# Fitting an antibody to a BlaI/MecI/CopY family regulator

The site posed a mixed chemical problem: positively charged arginines and lysines lay among small hydroxyl groups, prolines and exposed aromatic rings. A binder had to cover the nonpolar surface without stranding the polar groups beside it. The target was a BlaI/MecI/CopY family transcriptional regulator from Duncaniella muris, possibly one domain of it, and the binder was an antibody Fv. All structures and binding effects here were inferred by computation, not observed.

Target: MMEQLTKREEEVMNKFWEKGEATVKEIIATYPEPRPSRTAISTFVKFLVDKGFLGHKPAGNNGFIYYPLIQ

Starting design: VH: QVQLQQSGAELAKPGASVNLSCKASGYDFTLHDLHWVKQRPGQGLEWIGYILLEYGFGSYNQQFKDKATLTADKSSSTAYMQLSRLTYEDSSVYYCARLDNYDDSSLYGFDVWGTGTTVTVSS VL: DVLMTQIPLSLPVSLGDQASISCRSSQNVPEWEGDTLFEWYLQKPGQSPKLLIYKASNRASGVPDRFSGSGSGTDFTLKISRVEAEDLGVYYCFQDNLLTFTFGSGTKLEIK

This is the structural model for those sequences.
């Protein structure tokens, strides 16, 4: 059975579908003020990675660049 | 003026559950992440988890994922931690603490701590 | 999992001494916008922990300038230039690893 996205996971996943690839910082920047915390966005990105919606690669500063695996 | 007020001491038997509360005042409750920390008598600090208050979503240290459940009530500015299936090792002081980790904040740390709630598990 | 090891576990001093506490992380401590997500806390007897140092080297409000933090990567140091009685207690290092958060093992600063 395919895992379903929660409302918040879908919201974040839509940001990645629009941007292509992005860091957590770049995703936070797409939100209007007040912006979500870095912990909040990182949490939902981790869930999207765990569910197979996002892949990741090193960003060169101890962070990651994330990209959609599912269209 | 920013305060985290924690509920009073709990005495419970092994196998029971307790619900601890942490009431925030003096700031916008949903604009800071709230964390919980355990300290056994004479021991160090252990991070339990956080709740994303905007979303009502809890995330946990793996060691606590089957022990603690984090919730919140935005209307009362109160966060809760339920501890389940208590054992003697759960006897501790439990703190709530506010972490400022927002992108444009000048503070990056647990800048406000509750006073702690002592839980004693005794038969 | 990240491990944060503090040395020493107990640091007996005389008042007026310099004190130095080390914290080593098993993994590089992350940076956010160039800032190291690393902190020091002091817990005095019978009190909640209090923030001393954030971003590895910045003193929190009200912290005397005899406290200084330094380090990067995996190795961090807290120094107290002249220990006063109010400095006694347990010092904890702390790492924000974005999704997980870890306290160090603790160092008890106490009178000889």
């Amino acid at each position: 059975m395919m895992e379903q996205l929660t409302k918040r996971e879908e919201e974040v996943m839509n940001k990645f579908w629009e941007k292509g690839e992005a860091t957590v910082k770049e995703i936070i920047a797409t939100y209007p003020e007040p912006r979500p915390s870095r912990t909040a966005i990182s949490t939902f990105v981790k869930f999207l990675v765990d569910k197979g919606f996002l892949g990741h690669k090193p960003a060169g500063n101890n962070g990651f660049i994330y990209y959609p695996l599912i269209q | 003026q920013v305060q985290l007020q924690q509920s009073g001491a709990e005495l419970a038997k092994p196998g029971a559950s307790v619900n601890l509360s942490c009431k925030a005042s003096g700031y916008d409750f949903t604009l800071h992440d709230l964390h919980w920390v355990k300290q056994r008598p004479g021991q160090g600090l252990e991070w339990i988890g956080y709740i994303l208050l905007e979303y009502g979503f809890g995330s946990y240290n793996q060691q606590f994922k089957d022990k603690a459940t984090l919730t919140a009530d935005k209307s009362s500015s109160t966060a809760y931690m339920q501890l389940s299936r208590l054992t003697y090792e759960d006897s501790s002081v439990y703190y709530c603490a506010r972490l400022d980790n927002y992108d444009d904040s000048s503070l990056y740390g647990f800048d406000v701590w509750g006073t702690g709630t002592t839980v004693t598990v005794s038969s | 999992d990240v491990l944060m090891t503090q040395i020493p576990l107990s640091l007996p001093v005389s008042l007026g001494d310099q004190a130095s506490i080390s914290c080593r992380s098993s993994q590089n401590v992350p940076e956010w916008e160039g800032d190291t997500l690393f902190e020091w806390y002091l817990q005095k007897p019978g009190q909640s922990p209090k923030l001393l140092i954030y971003k590895a080297s910045n003193r929190a409000s009200g912290v005397p300038d005899r406290f200084s933090g330094s380090g990067s990567g995996t190795d961090f140091t807290l120094k107290i230039s002249r220990v006063e009685a109010e400095d006694l207690g347990v010092y904890y290092c702390f790492q924000d690893n974005l999704l997980t958060f870890t306290f160090g093992s603790g160092t008890k600063l106490e009178i000889k």

Residues were numbered sequentially along each chain, without an antibody numbering scheme. Each trial altered the template, meaning the best design so far.

## CDR-H2 and the target helix

Trial 1 introduced heavy-chain Y50R and L52P, both in CDR-H2. The predicted outcome was a steep decline in binding. Y50 had rested against target T39 and hydrogen-bonded to T43, while L52 covered target T39, A40, T43 and F44. The variant could not be placed reliably, but adding charge and constraining the backbone plausibly disrupted this largely nonpolar fit.

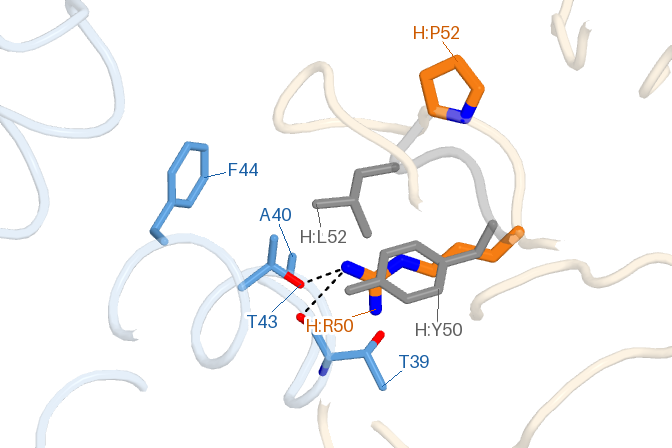
Heavy-chain Y50R and L52P near target T39, A40, T43 and F44, with old side chains gray, new ones orange and target residues blue. Each close-up shows one of several predicted models, with close polar atoms joined by dashes; a bond that most other predictions lack is treated as absent in the text.

In trial 2, heavy-chain Y50G with light-chain N28T was set against the template, and its predicted binding was far inferior. Glycine removed both the ring and the hydroxyl that had met the target threonines, whereas N28 in CDR-L1 had only grazed target N62. No dependable model emerged, leaving the tyrosine the likelier, though unproven, cause.

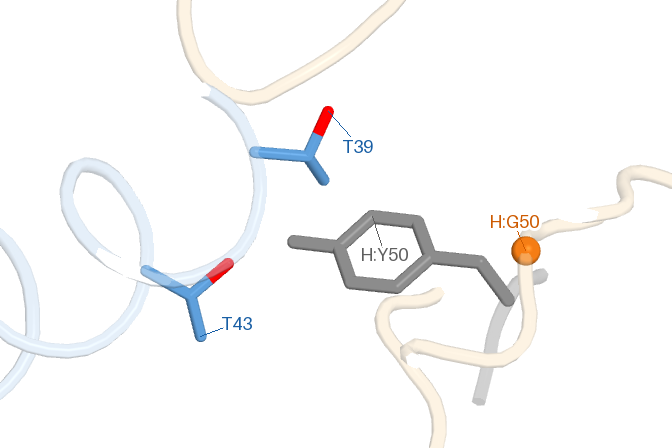
Heavy-chain Y50G near target T39 and T43.

Trial 3 combined heavy-chain L52M, Y55H, Y102D and D104Y, and was predicted to bind less strongly. Y55 had covered target R8, A40 and F44. In CDR-H3, Y102 had lain against target P36 and S37, and D104 near the like-charged target E33. The new contacts were uncertain, but any relief of repulsion may have been outweighed by poorer packing.

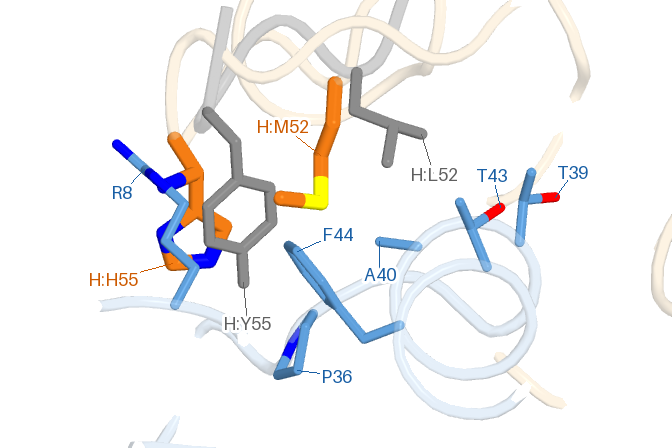
Heavy-chain L52M and Y55H near target R8, P36, T39, A40, T43 and F44.

Trial 4, with heavy-chain L31V, L52W and Y55L and light-chain F101L, was expected to bind much less avidly than the template. L31 in CDR-H1 had touched target P34, and F101 in CDR-L3 had brushed target T39. Tryptophan may have crowded the helix while the smaller residues left gaps, although no trustworthy placement confirmed this.

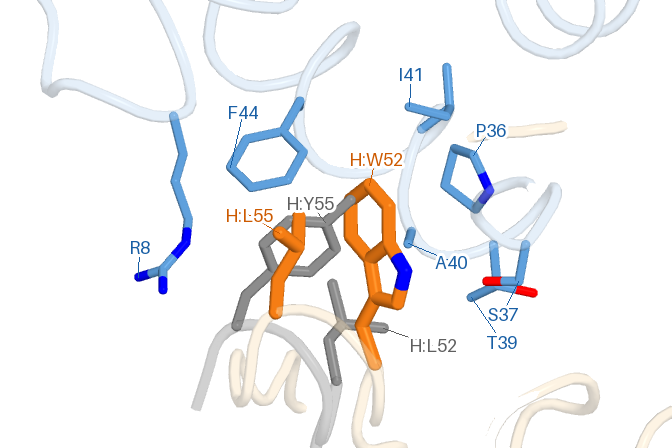
Heavy-chain L52W and Y55L near target R8, P36, S37, T39, A40, I41 and F44.

## The rim and the light-chain loops

Trial 5 introduced heavy-chain E54Y and light-chain E33Q and L37D. The predicted outcome was essentially no change. Position 54 in CDR-H2, previously without a steady partner, now hydrogen-bonded to the backbone of target P34 and leaned on R35 and P36. In CDR-L1, Q33 still touched target K25, and D37 turned a glancing contact with target R38 into a salt bridge. Heavy-chain Y55 gained a hydrogen bond to target E11, but light-chain W32 lost target I28. New contacts did not guarantee a better design.

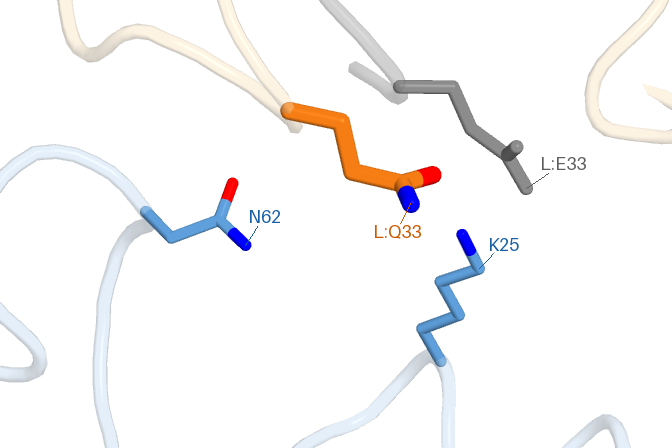
Light-chain E33Q near target K25 and N62.

In trial 6, heavy-chain F57P with light-chain L37F was indistinguishable from the template in predicted binding. F57 in CDR-H2 had covered target T43 and F47, whereas proline only skimmed T43. Possibly in compensation, F37 settled against target R38, heavy-chain E54 formed a salt bridge and backbone hydrogen bond with target R8, and heavy-chain Y55 reached target P36.

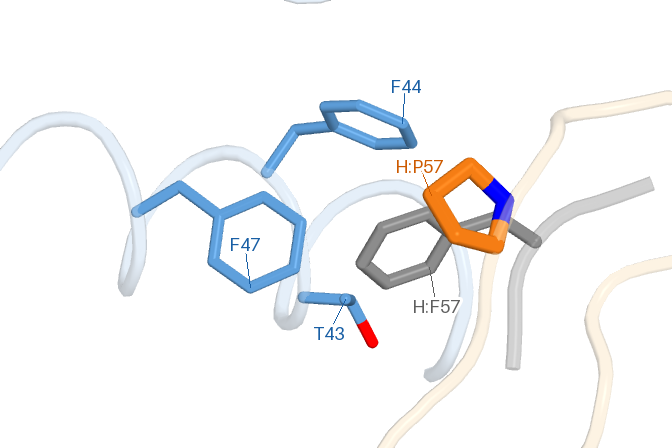
Heavy-chain F57P near target T43, F44 and F47.

Trial 7 combined heavy-chain F57Y and Y102G with light-chain L98G, and was predicted to bind about as strongly. Y57 preserved the ring's contacts, G102 gave up target P36 and S37, and G98 in CDR-L3 loosened its hold on target R38. Meanwhile, light-chain P30 met target N62, and light-chain E31 made a backbone hydrogen bond with target N61. Both deleted side chains seemed dispensable in this combination.

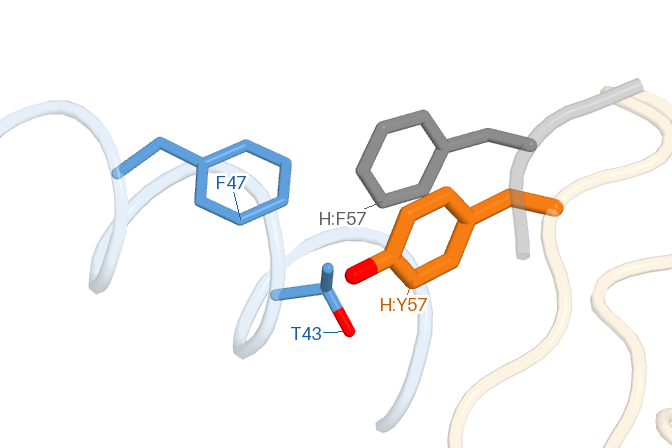
Heavy-chain F57Y near target T43 and F47.

Trial 8, with heavy-chain L52N and light-chain W32V, was expected to bind far less avidly. W32 in CDR-L1 had spanned target V24, K25, I28 and R38. The variant's position was unresolved, but valine probably covered too little, and asparagine brought a polar amide to a patch that had suited leucine.

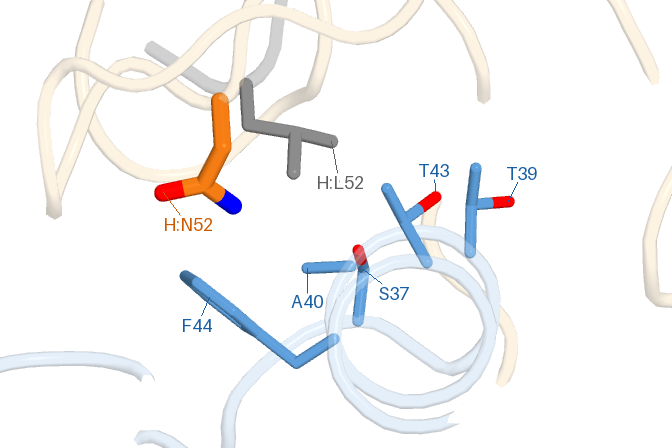
Heavy-chain L52N near target S37, T39, A40, T43 and F44.

Trial 9 introduced heavy-chain D103Y and light-chain W32F. The predicted outcome was an improvement, and both were carried forward. D103 in CDR-H3 had lacked a steady partner, whereas tyrosine lay against target I28 and R35. The smaller F32 retained target V24 and R38 but released K25 and I28. The rings appeared to share the surface, though neither could be credited separately.

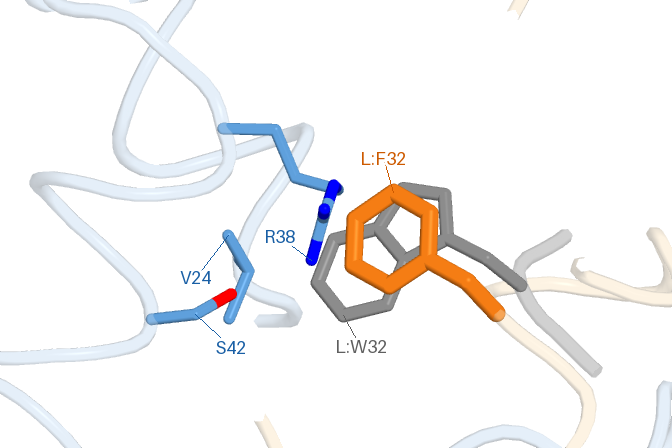
Light-chain W32F near target V24, R38 and S42, with the old binder laid onto the new pose.

In trial 10, heavy-chain E54R with light-chain L98P was set against this new template, and its predicted binding was superior. Neither old residue held a steady contact there. R54 hydrogen-bonded to the backbone of target P34 and touched P36, while P98 nestled against target T39 and S42. Heavy-chain N101 gained a backbone-to-backbone bond with target R38, although heavy-chain F57 lost target T43 and light-chain L99 lost target S42 and T43. Y54 had reached the same backbone without a net gain, so that bond alone seemed an incomplete explanation. Both substitutions were kept.

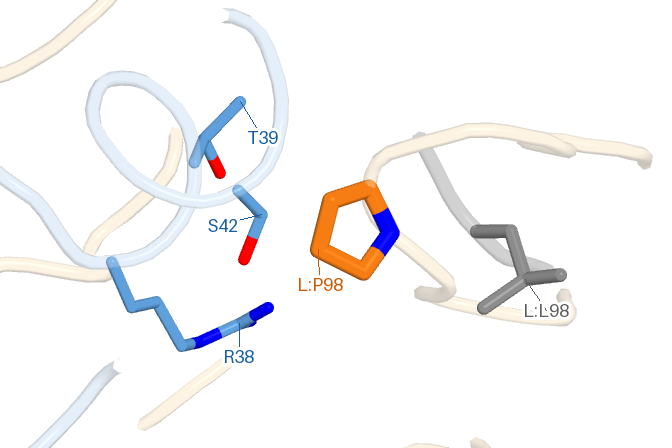
Light-chain L98P near target R38, T39 and S42, with the old binder laid onto the new pose.

## CDR-H3, its neighbors and the basic patch

Trial 11 combined heavy-chain L31Y, D33W, Y102K and Y103E, and was predicted to bind much less strongly. In CDR-H1, L31 had touched target P34 and D33 had hydrogen-bonded to target S37. Y102 had only brushed target R35, while Y103 covered target K25 and I28. With no reliable model, added bulk, the lost hydrogen bond and the lost rings all remained suspects.

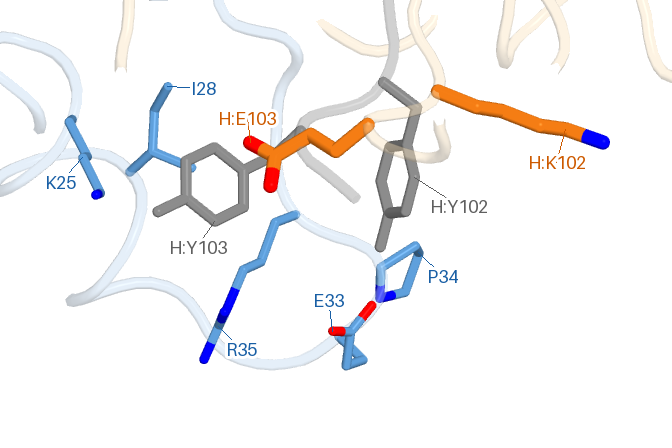
Heavy-chain Y103E and Y102K near target K25, I28, E33, P34 and R35.

Trial 12, with heavy-chain L99F and N101D and light-chain E33D, was expected to bind more avidly, and became the template. In CDR-H3, D101 kept asparagine's contacts with target R38 and T39, adding a salt bridge to R38 and a hydrogen bond to the T39 backbone. F99 merely shifted a marginal contact from T39 to R38. Light-chain D33 formed a salt bridge with target K25, which the longer glutamate had only touched. Light-chain F32 also regained K25, while light-chain E31 lost a hydrogen bond to target N62. Well-placed negative charge was the likeliest explanation.

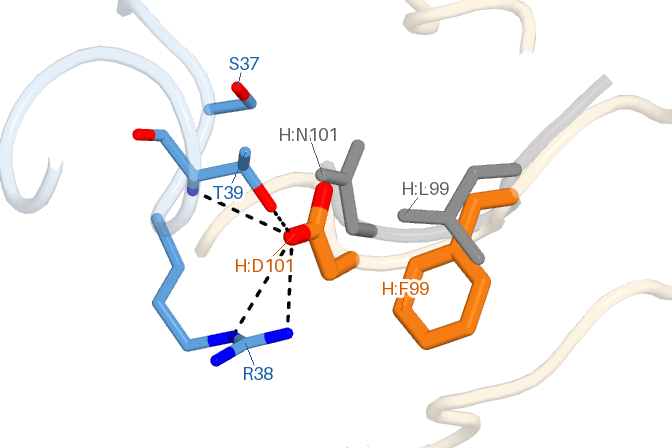
Heavy-chain N101D and L99F near target S37, R38 and T39.

Trial 13 introduced heavy-chain D33Q and F99S and light-chain F32Y. The predicted outcome was a sharp decline. Y32 kept phenylalanine's contacts, and S99 lost only a faint one. Q33, however, switched its hydrogen bond from target S37 to T39. Although heavy-chain D101 picked up S37, heavy-chain L31 lost target P34, and heavy-chain L52 lost target T39 and T43. The longer glutamine may have displaced its neighbors.

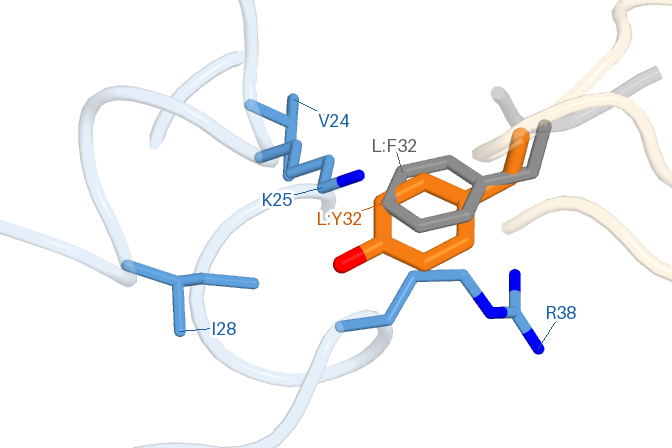
Light-chain F32Y near target V24, K25, I28 and R38.

In trial 14, heavy-chain G56D, Y108D and F110L with light-chain E31I gave superior predicted binding, and all were retained. D108 in CDR-H3 replaced a slight touch on target R38 with a salt bridge, plausibly the main benefit. D56 in CDR-H2 grazed target R8, position 110 stayed clear of the target, and I31 in CDR-L1 rested on target N62 as glutamate had. Heavy-chain Y55 also reached target E11, and light-chain L99 reached target F47.

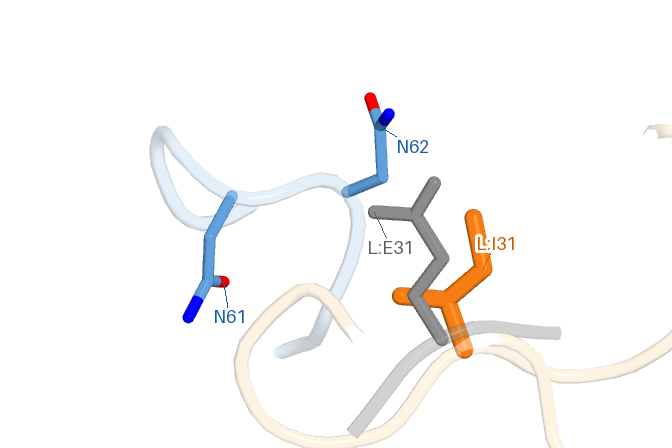
Light-chain E31I near target N61 and N62.

## Outer loop positions and charged edges

Trial 15 paired heavy-chain L107I in CDR-H3 with light-chain T36I in CDR-L1, and was predicted to bind about as strongly. Neither position engaged the target steadily before or after, which probably explained the tolerance.

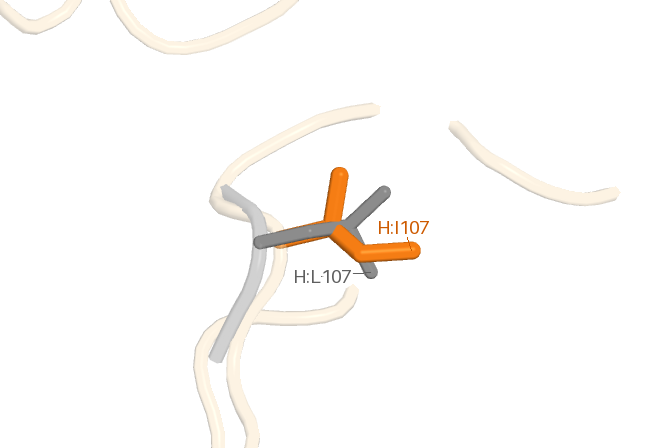
Heavy-chain L107I, with no target residue close enough to draw.

Trial 16, with heavy-chain G58A in CDR-H2 and light-chain T36I, was expected to bind about as well as the template. Both positions again stayed off the target. Heavy-chain Y103 lost its contact with target R35 at no apparent cost.

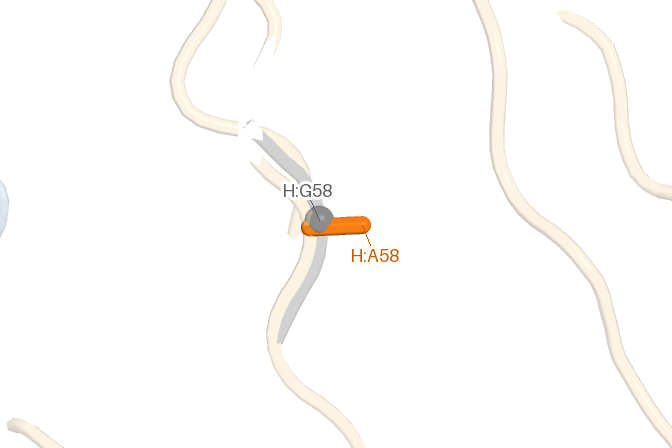
Heavy-chain G58A, with no target residue close enough to draw.

Trial 17 introduced heavy-chain D104N and light-chain D33R. The predicted outcome was a decline. N104 removed the like-charge pairing with target E33 and only skimmed that residue and R35. Light-chain R33, however, lost aspartate's salt bridge to target K25 and hydrogen bond to target N61, and set positive charge beside the lysine. That reversal probably outweighed any relief.

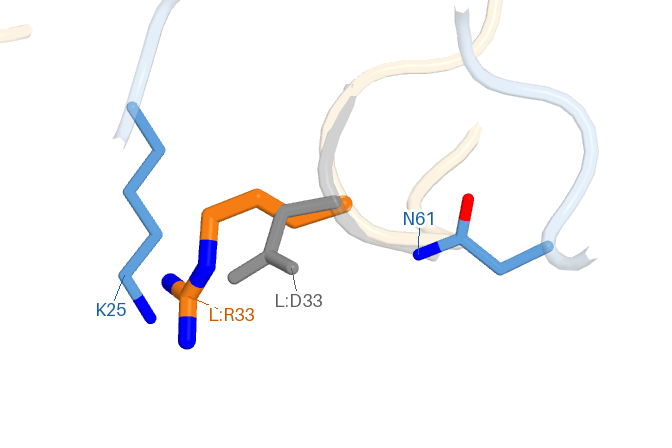
Light-chain D33R near target K25 and N61.

## The whole interface

The best design came from trial 14 and carried the substitutions of trials 9, 10, 12 and 14. Its interface was modelled with confidence, and it was predicted to bind far better than the starting design.

Final design: VH: QVQLQQSGAELAKPGASVNLSCKASGYDFTLHDLHWVKQRPGQGLEWIGYILLRYDFGSYNQQFKDKATLTADKSSSTAYMQLSRLTYEDSSVYYCARFDDYYDSSLDGLDVWGTGTTVTVSS VL: DVLMTQIPLSLPVSLGDQASISCRSSQNVPIFDGDTLFEWYLQKPGQSPKLLIYKASNRASGVPDRFSGSGSGTDFTLKISRVEAEDLGVYYCFQDNPLTFTFGSGTKLEIK

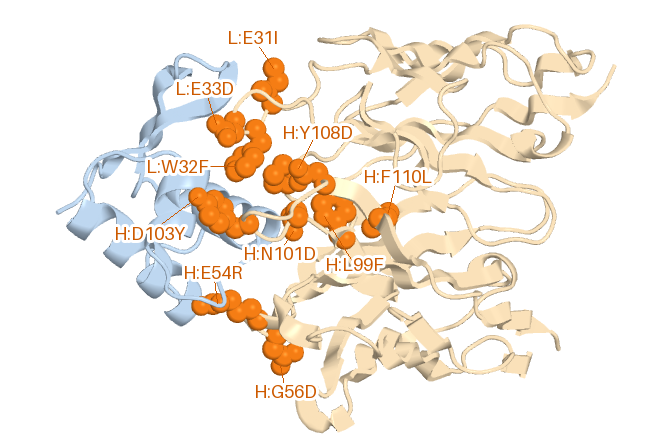
The final complex, with the target pale blue, the binder pale orange and side chains that differ from the start as orange spheres.

Because substitutions came in groups, individual preferences remained inferences. The predictions favored short acidic side chains facing the target's positive charges: heavy-chain D101 and D108 and light-chain D96 around target R38, and light-chain D33 at target K25. They also favored aromatic cover from light-chain F32 and heavy-chain Y103 over target V24 and I28, with heavy-chain R54 at the target's P34 loop and compact light-chain P98 against target S42.

Along the target's T39 to F44 helix, the predictions favored keeping heavy-chain Y50, L52 and Y55 for their fitted, largely nonpolar cover, with heavy-chain D33 hydrogen-bonding to the adjacent target S37. Every variant that altered one of these fared worse. Heavy-chain 57, 58 and 107 and light-chain 36 and 37 appeared more forgiving. The main changes to avoid were reshaping the CDR-H2 core, enlarging heavy-chain D33, stripping the rings from light-chain 32 or heavy-chain 103, and placing positive charge beside target K25.